Biochemist: The target is a bacterial cupin type-2 domain-containing protein: MEPVNIENLKQFSKEGFRPNIIYMGTRFKIPLICMEDGQFIPPHPSAAGIFYVVEGTAEFTIVGEVKEVGAGSIVIASHGTERGIKAKGRLVVIAFHIT

The starting nanobody, numbered sequentially, is: QVKLEESGGGLVQAGGSLRLSCAASERTLSNKIWAWFRQAPGAEREFVAVINGGTGITYYADSVKGRFTISRDNAKVTVYLQMNNLKREDTAVYFCAVKLHSGYNDKEEAYNYWGQGTQVTVSS

The two are predicted to dock like this:
Amino acid sequence: MEPVNIENLKQFSKEGFRPNIIYMGTRFKIPLICMEDGQFIPPHPSAAGIFYVVEGTAEFTIVGEVKEVGAGSIVIASHGTERGIKAKGRLVVIAFHIT
Amino acid sequence: QVKLEESGGGLVQAGGSLRLSCAASERTLSNKIWAWFRQAPGAEREFVAVINGGTGITYYADSVKGRFTISRDNAKVTVYLQMNNLKREDTAVYFCAVKLHSGYNDKEEAYNYWGQGTQVTVSS
Repeated sequence: MEPVNIENLKQFSKEGFRPNIIYMGTRFKIPLICMEDGQFIPPHPSAAGIFYVVEGTAEFTIVGEVKEVGAGSIVIASHGTERGIKAKGRLVVIAFHIT
Repeated sequence: QVKLEESGGGLVQAGGSLRLSCAASERTLSNKIWAWFRQAPGAEREFVAVINGGTGITYYADSVKGRFTISRDNAKVTVYLQMNNLKREDTAVYFCAVKLHSGYNDKEEAYNYWGQGTQVTVSS
């Protein structure tokens, strides 16, 4: 498969947030999450996930604990754990969901 | 013209409870994003809670978690805010708002329709 450059895939919308799914396979998927200030994904249980903050600042909520993290941070949520993401300013996160 | 009407505000002693209601004039709003905001005297309007009318998924500001519950009745096109264990700091005008586009947002600028507000006063 050809390498993917995420800089060409960043998409923002002030009206509504929608992840750009870079890859969808049977074992994992890779959404690219681009958010404007104030946009968020409420805490919810989901598959195991690895989140890398590409740019900006995020408030991650993991099992009720809020942690503010910036670019270069990795956040890991085990399968079934509650996780949420809120943008503090413009935010880019690449996620790896293990199915 | 879309109208949102809040009700249920009033005077309550600290530790008490109130239930706010917000009814919409248009059934097409039932599955949209609904939120409560509040504004204390001299303060900016702040986010309180949000519910997705379609999925029922909710989110709360940290200051009200565990005390407030947002819920919906899609048949009545109405959203509620159950406020328990009220504190003096909860005194404010409470506003109902609806956002037409999908996606959660805690900024007032993202919301399209607003009610007139209902006063909640918590006495010590």

Structural biologist: Every structure and outcome here is computed rather than measured.

Biochemist: The first round is D106K. The binder's Asp106, in CDR3, makes a backbone hydrogen bond with the target's Gly38 and a salt bridge with Lys86. Which way does the change push predicted binding?

Structural biologist: Sharply downward, with no reliable pose. Lysine probably replaces attraction to Lys86 with repulsion.

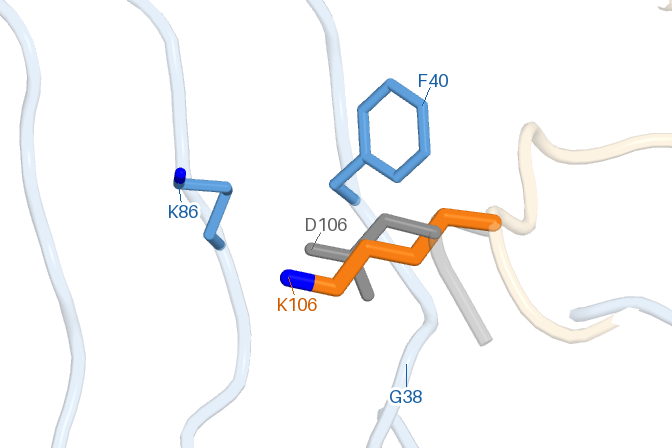
D106K near Gly38, Phe40 and Lys86, with the old side chain gray, the new one orange and target residues blue. Dashes in these pictures mark polar contacts in a single prediction; the text follows the consensus of the predictions, so the two can differ.

Biochemist: Does D106Q, at the same spot, retain less predicted affinity than the start?

Structural biologist: Yes, far less, and its placement is uncertain. Glutamine is neutral, so losing the salt bridge may be costly even without repulsion.

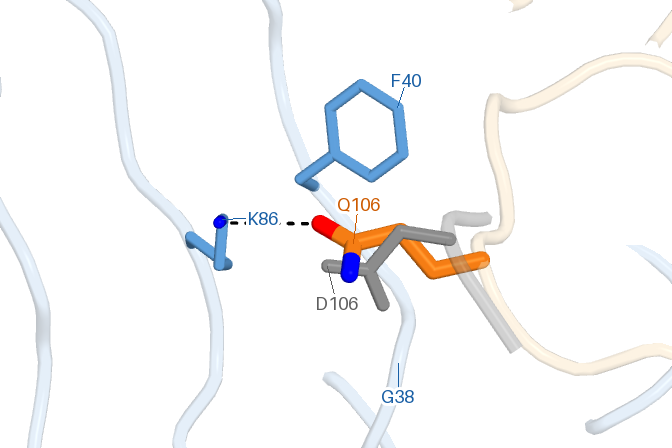
D106Q near the target's Gly38, Phe40 and Lys86.

Biochemist: The binder's Tyr104 pairs backbones with the target's Phe40 and rests against that residue and Pro42. How does Y104K fare?

Structural biologist: Far worse in the prediction, with no convincing pose. A flexible, charged chain likely suits those nonpolar rings poorly.

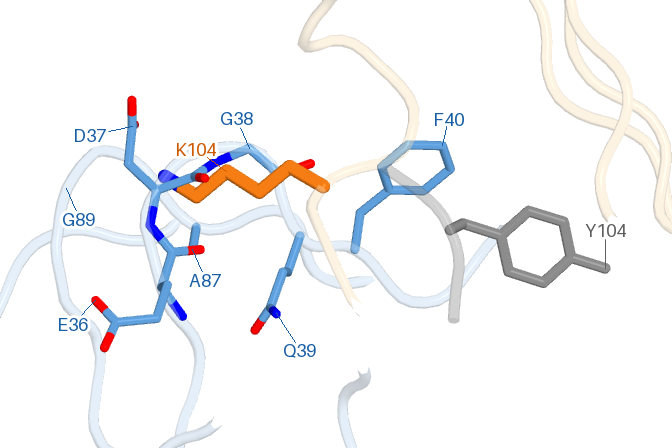
Y104K overlaid on the earlier pose, near the target's Gly38, Gln39 and Phe40.

Biochemist: The binder's Ala110, also in CDR3, has no steady target contact. How would you categorise A110G?

Structural biologist: Affinity-enhancing, as modelled, so it becomes the current lead. Gly110 makes no steady contact either, and the binder's Asn105 leaves the target's Gly38. The contacts don't explain the gain.

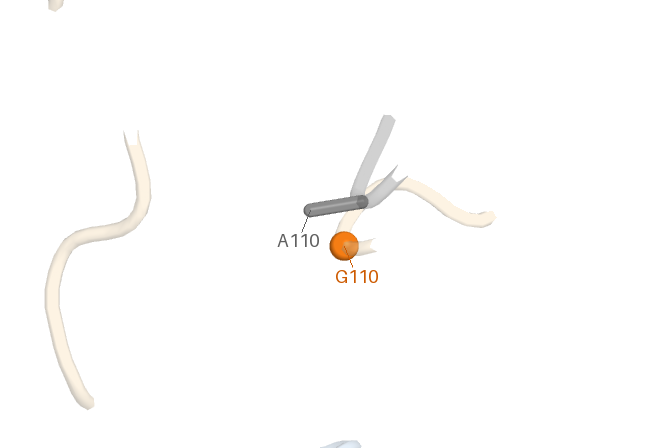
A110G, with no target residue close enough to draw.

Biochemist: In this lead, the binder's Asp106 keeps both bonds and also lies against the target's Gly38 and Phe40. Where does D106N send predicted binding?

Structural biologist: Steeply down. Asparagine keeps the backbone bond and Phe40 contact but loses the Gly38 packing and the salt bridge. Given its similar shape, the missing charge probably matters in this setting.

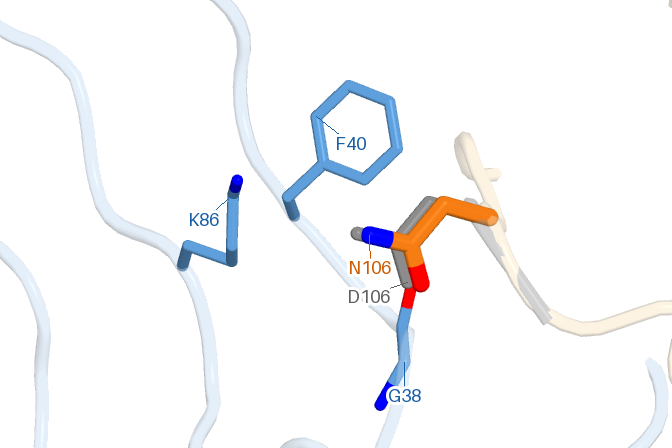
D106N near the target's Gly38, Phe40 and Lys86.

Biochemist: Next come Y59M, N105T and D106W together. Besides Asp106's contacts, this involves the binder's Asn105, against the target's Gln39, and CDR2's Tyr59, which covers Phe40, Pro42 and Pro43 and hydrogen-bonds to Lys86. Is less affinity expected?

Structural biologist: Yes, much less, and no dependable pose emerges. Both partners of Lys86 are replaced, which may hurt, but no single change can be blamed.

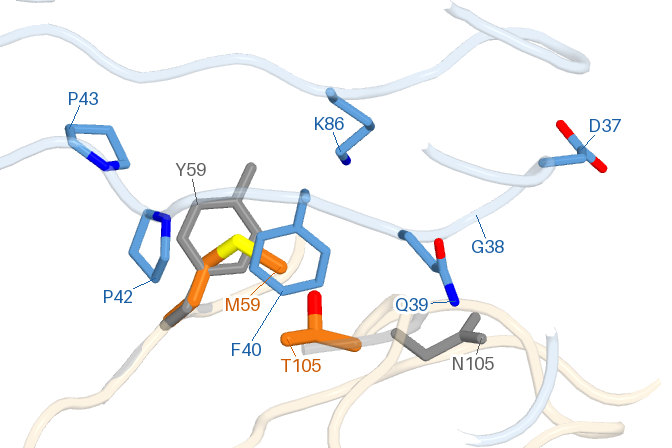
Y59M and N105T overlaid on the earlier pose, near the target's Gln39, Phe40, Pro43 and Lys86.

Biochemist: The binder's His101 touches and hydrogen-bonds to the target's Glu15. How does H101G compare with the current lead?

Structural biologist: About equally in the model, so the lead stays. Glycine only grazes Glu15 and Gly16, while contacts shift slightly elsewhere. The histidine seems dispensable.

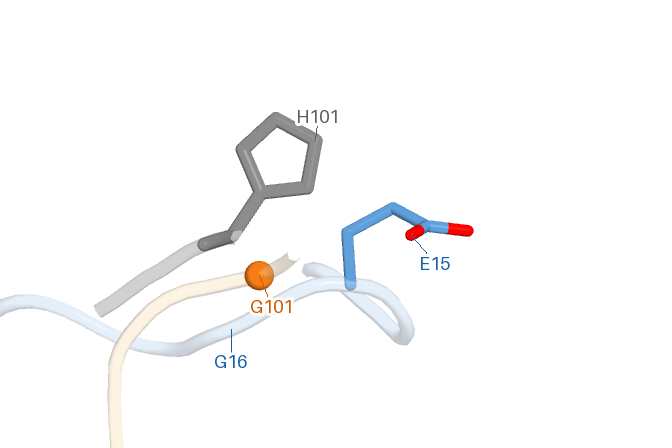
H101G near the target's Glu15 and Gly16.

Biochemist: Y59K, S102T and Y104F alter both tyrosines on the target's Phe40 and Pro42, plus the binder's Ser102, which pairs backbones with the target's Phe17. Which category applies?

Structural biologist: Strongly affinity-reducing, by prediction, with no trustworthy pose. Lysine at 59 could lose ring packing and repel Lys86, though the three effects can't be separated.

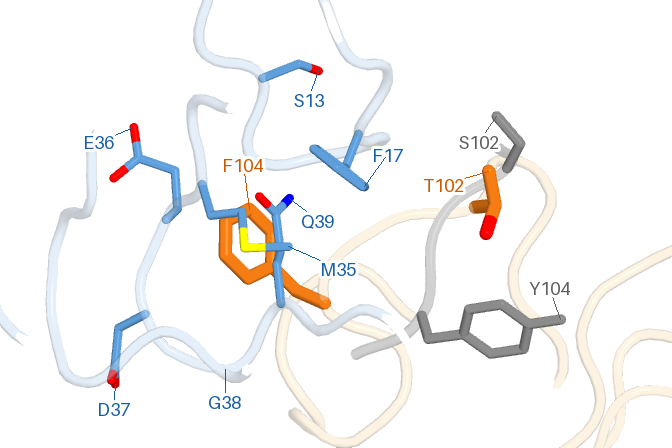
Y104F and S102T overlaid on the earlier pose, near the target's Phe17, Gly38 and Gln39.

Biochemist: Now N105T alone, where the binder's asparagine meets the target's Gln39. Which way does predicted binding move?

Structural biologist: Upward, giving a new lead. Threonine still meets Gln39. The binder's Val50 gains the target's Phe40 and its Lys107 forms a salt bridge with Asp37, while Tyr59 loses its Lys86 bond and Asp106 leaves Phe40. Branched threonine may settle the loop differently.

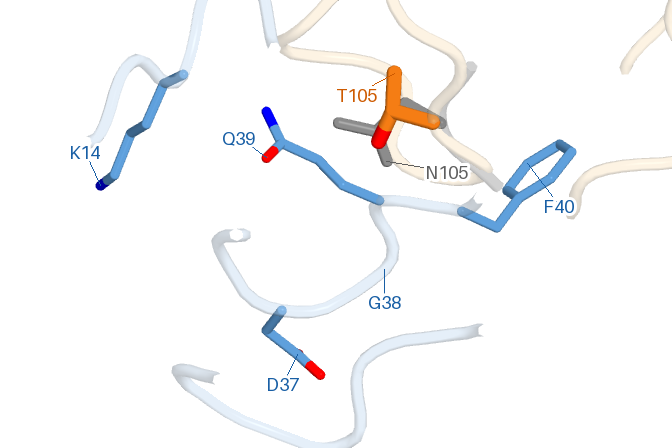
N105T near the target's Asp37, Gln39 and Phe40.

Biochemist: The binder's Asp106 still holds the target's Gly38 and Lys86. Does D106Y retain less predicted affinity?

Structural biologist: Yes, less. Tyrosine keeps the Gly38 contacts and reaches Phe40, and the binder's Tyr59 and Thr105 gain hydrogen bonds. That apparently doesn't repay losing the salt bridge and Val50's contact with Phe40.

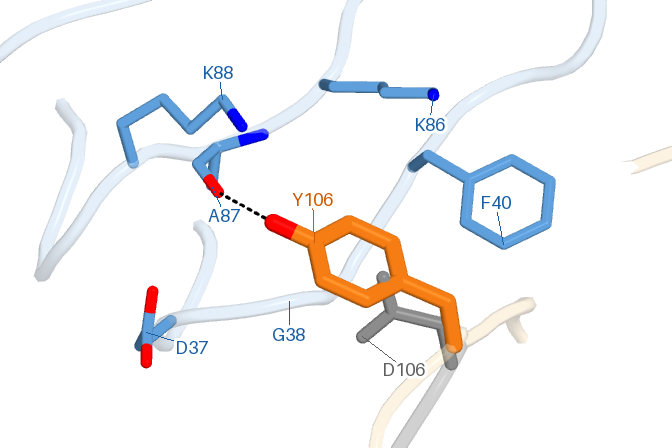
D106Y near the target's Gly38, Phe40 and Lys86.

Biochemist: S102F, G103L and Y104I replace the binder's serine bonded to the target's Phe17, the glycine that brushes it, and the tyrosine on Phe40 and Pro42. How does that fare?

Structural biologist: Much worse, as computed, without a credible pose. Added bulk or the lost tyrosine ring could be responsible.

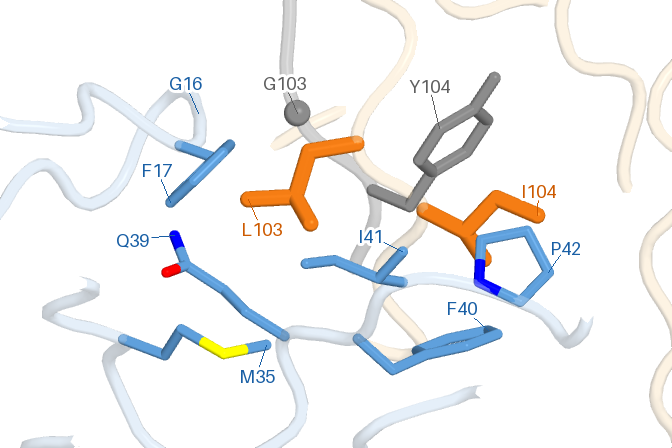
Y104I and G103L near the target's Phe17, Phe40 and Pro42.

Biochemist: The binder's Gly110 now just skims the target's Lys14 and Glu15. How would you classify G110L?

Structural biologist: Affinity-reducing, in the prediction. Leucine only skims them too. The binder's Phe47 gains the target's Phe40, but Lys107 slips off Gly38, and the binder's Asp62 nears the target's like-charged Glu59. Since glycine also beats alanine, this position may favor minimal bulk.

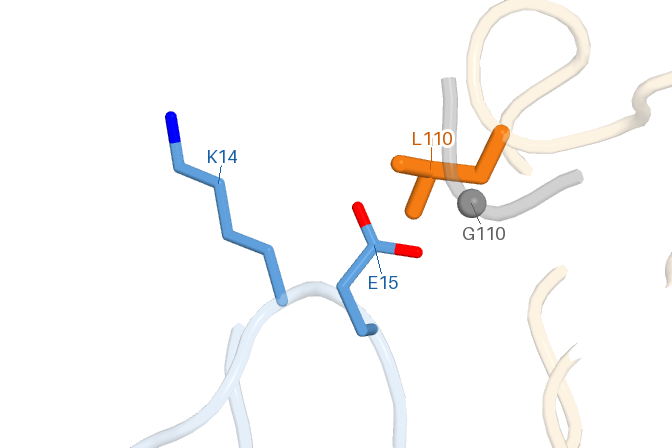
G110L near the target's Lys14 and Glu15.

Biochemist: What about G103R, replacing the binder's glycine at the edge of the target's Phe17? Which way does predicted binding go?

Structural biologist: Far down. Arginine lies against Gly16, Met35 and Gln39 and hydrogen-bonds to the backbones of Phe17 and Cys34, while the binder's Val50 loses Phe40. Despite the extra contacts, the loop may need glycine's small size or flexibility.

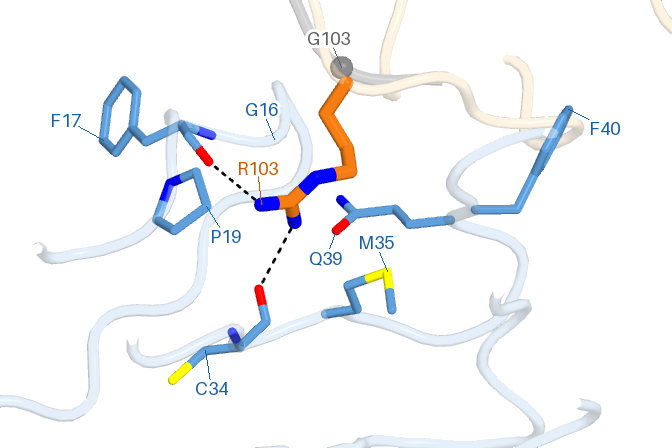
G103R near the target's Phe17, Cys34, Met35 and Gln39.

Biochemist: The binder's Asn31, in CDR1, makes no lasting target contact. Is N31D expected to retain less affinity?

Structural biologist: No, about the same, so the lead stands. Aspartate makes none either, which probably leaves its charge with little effect.

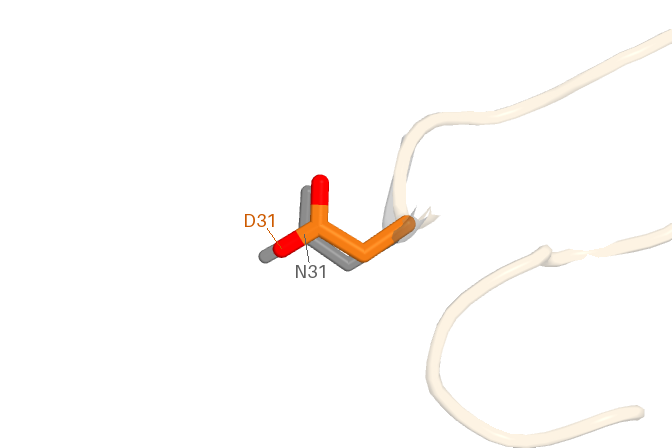
N31D, with no target residue near enough to show.

Biochemist: The binder's Lys107 sits against the target's Asp37 and Gly38, forming a salt bridge with Asp37. How does K107D do?

Structural biologist: Far worse in the model, and its docking is uncertain. Two aspartates would likely repel where opposite charges attracted.

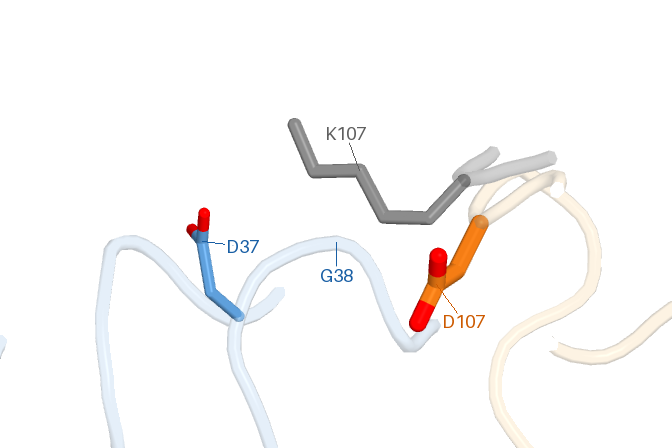
K107D overlaid on the earlier pose, near the target's Asp37 and Gly38.

Biochemist: Now K99N, S102R and D106N. The binder's Lys99 bonds to the backbone of the target's Glu15, Ser102 to Phe17, and Asp106 holds Gly38 and Lys86. What is the category?

Structural biologist: Affinity-enhancing, as predicted, making this the lead. Asn99 keeps its bond and adds packing on Glu15, Arg102 has no steady contact, and Asn106 keeps Gly38 without the salt bridge. D106N alone hurts an earlier lead badly, so its effect seems to depend on context. The contacts don't show which change helps.

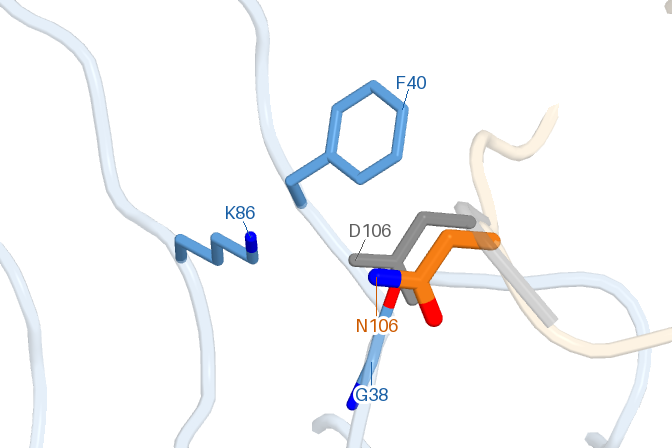
D106N near the target's Gly38, Phe40 and Lys86.

Biochemist: Which design is best overall?

Structural biologist: That one, carrying A110G, N105T, K99N, S102R and D106N. It has a confident modelled interface and is predicted to bind far better than the start: QVKLEESGGGLVQAGGSLRLSCAASERTLSNKIWAWFRQAPGAEREFVAVINGGTGITYYADSVKGRFTISRDNAKVTVYLQMNNLKREDTAVYFCAVNLHRGYTNKEEGYNYWGQGTQVTVSS

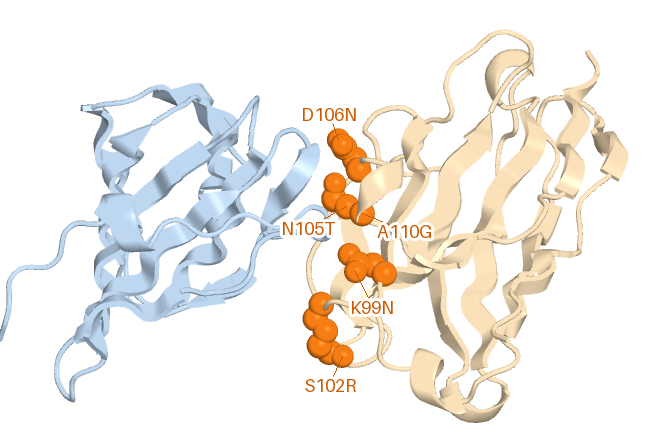
The final complex, with the target pale blue, the binder pale orange and side chains that differ from the start as orange spheres.

Biochemist: So what does this target want from a binder?

Structural biologist: The predictions favor a CDR3 that pairs backbones with the target's Gly38 and Phe40 through binder positions 106 and 104. They favor nonpolar cover for the target's Phe40, Pro42 and Pro43, supplied by the binder's Tyr104, Tyr59, Val50 and Ile57. They also favor a positive side chain at 107 facing Asp37, threonine at 105 against Gln39, and glycine at 103 and 110.

Aspartate at 106, facing Lys86, beats every single replacement tried, although asparagine works alongside Asn99 and Arg102. Binder positions 31 and 101 look tolerant. The things to avoid are like charges opposite Asp37 or Lys86, lysine at 104, and bulk at 103 or 110, even when it adds contacts.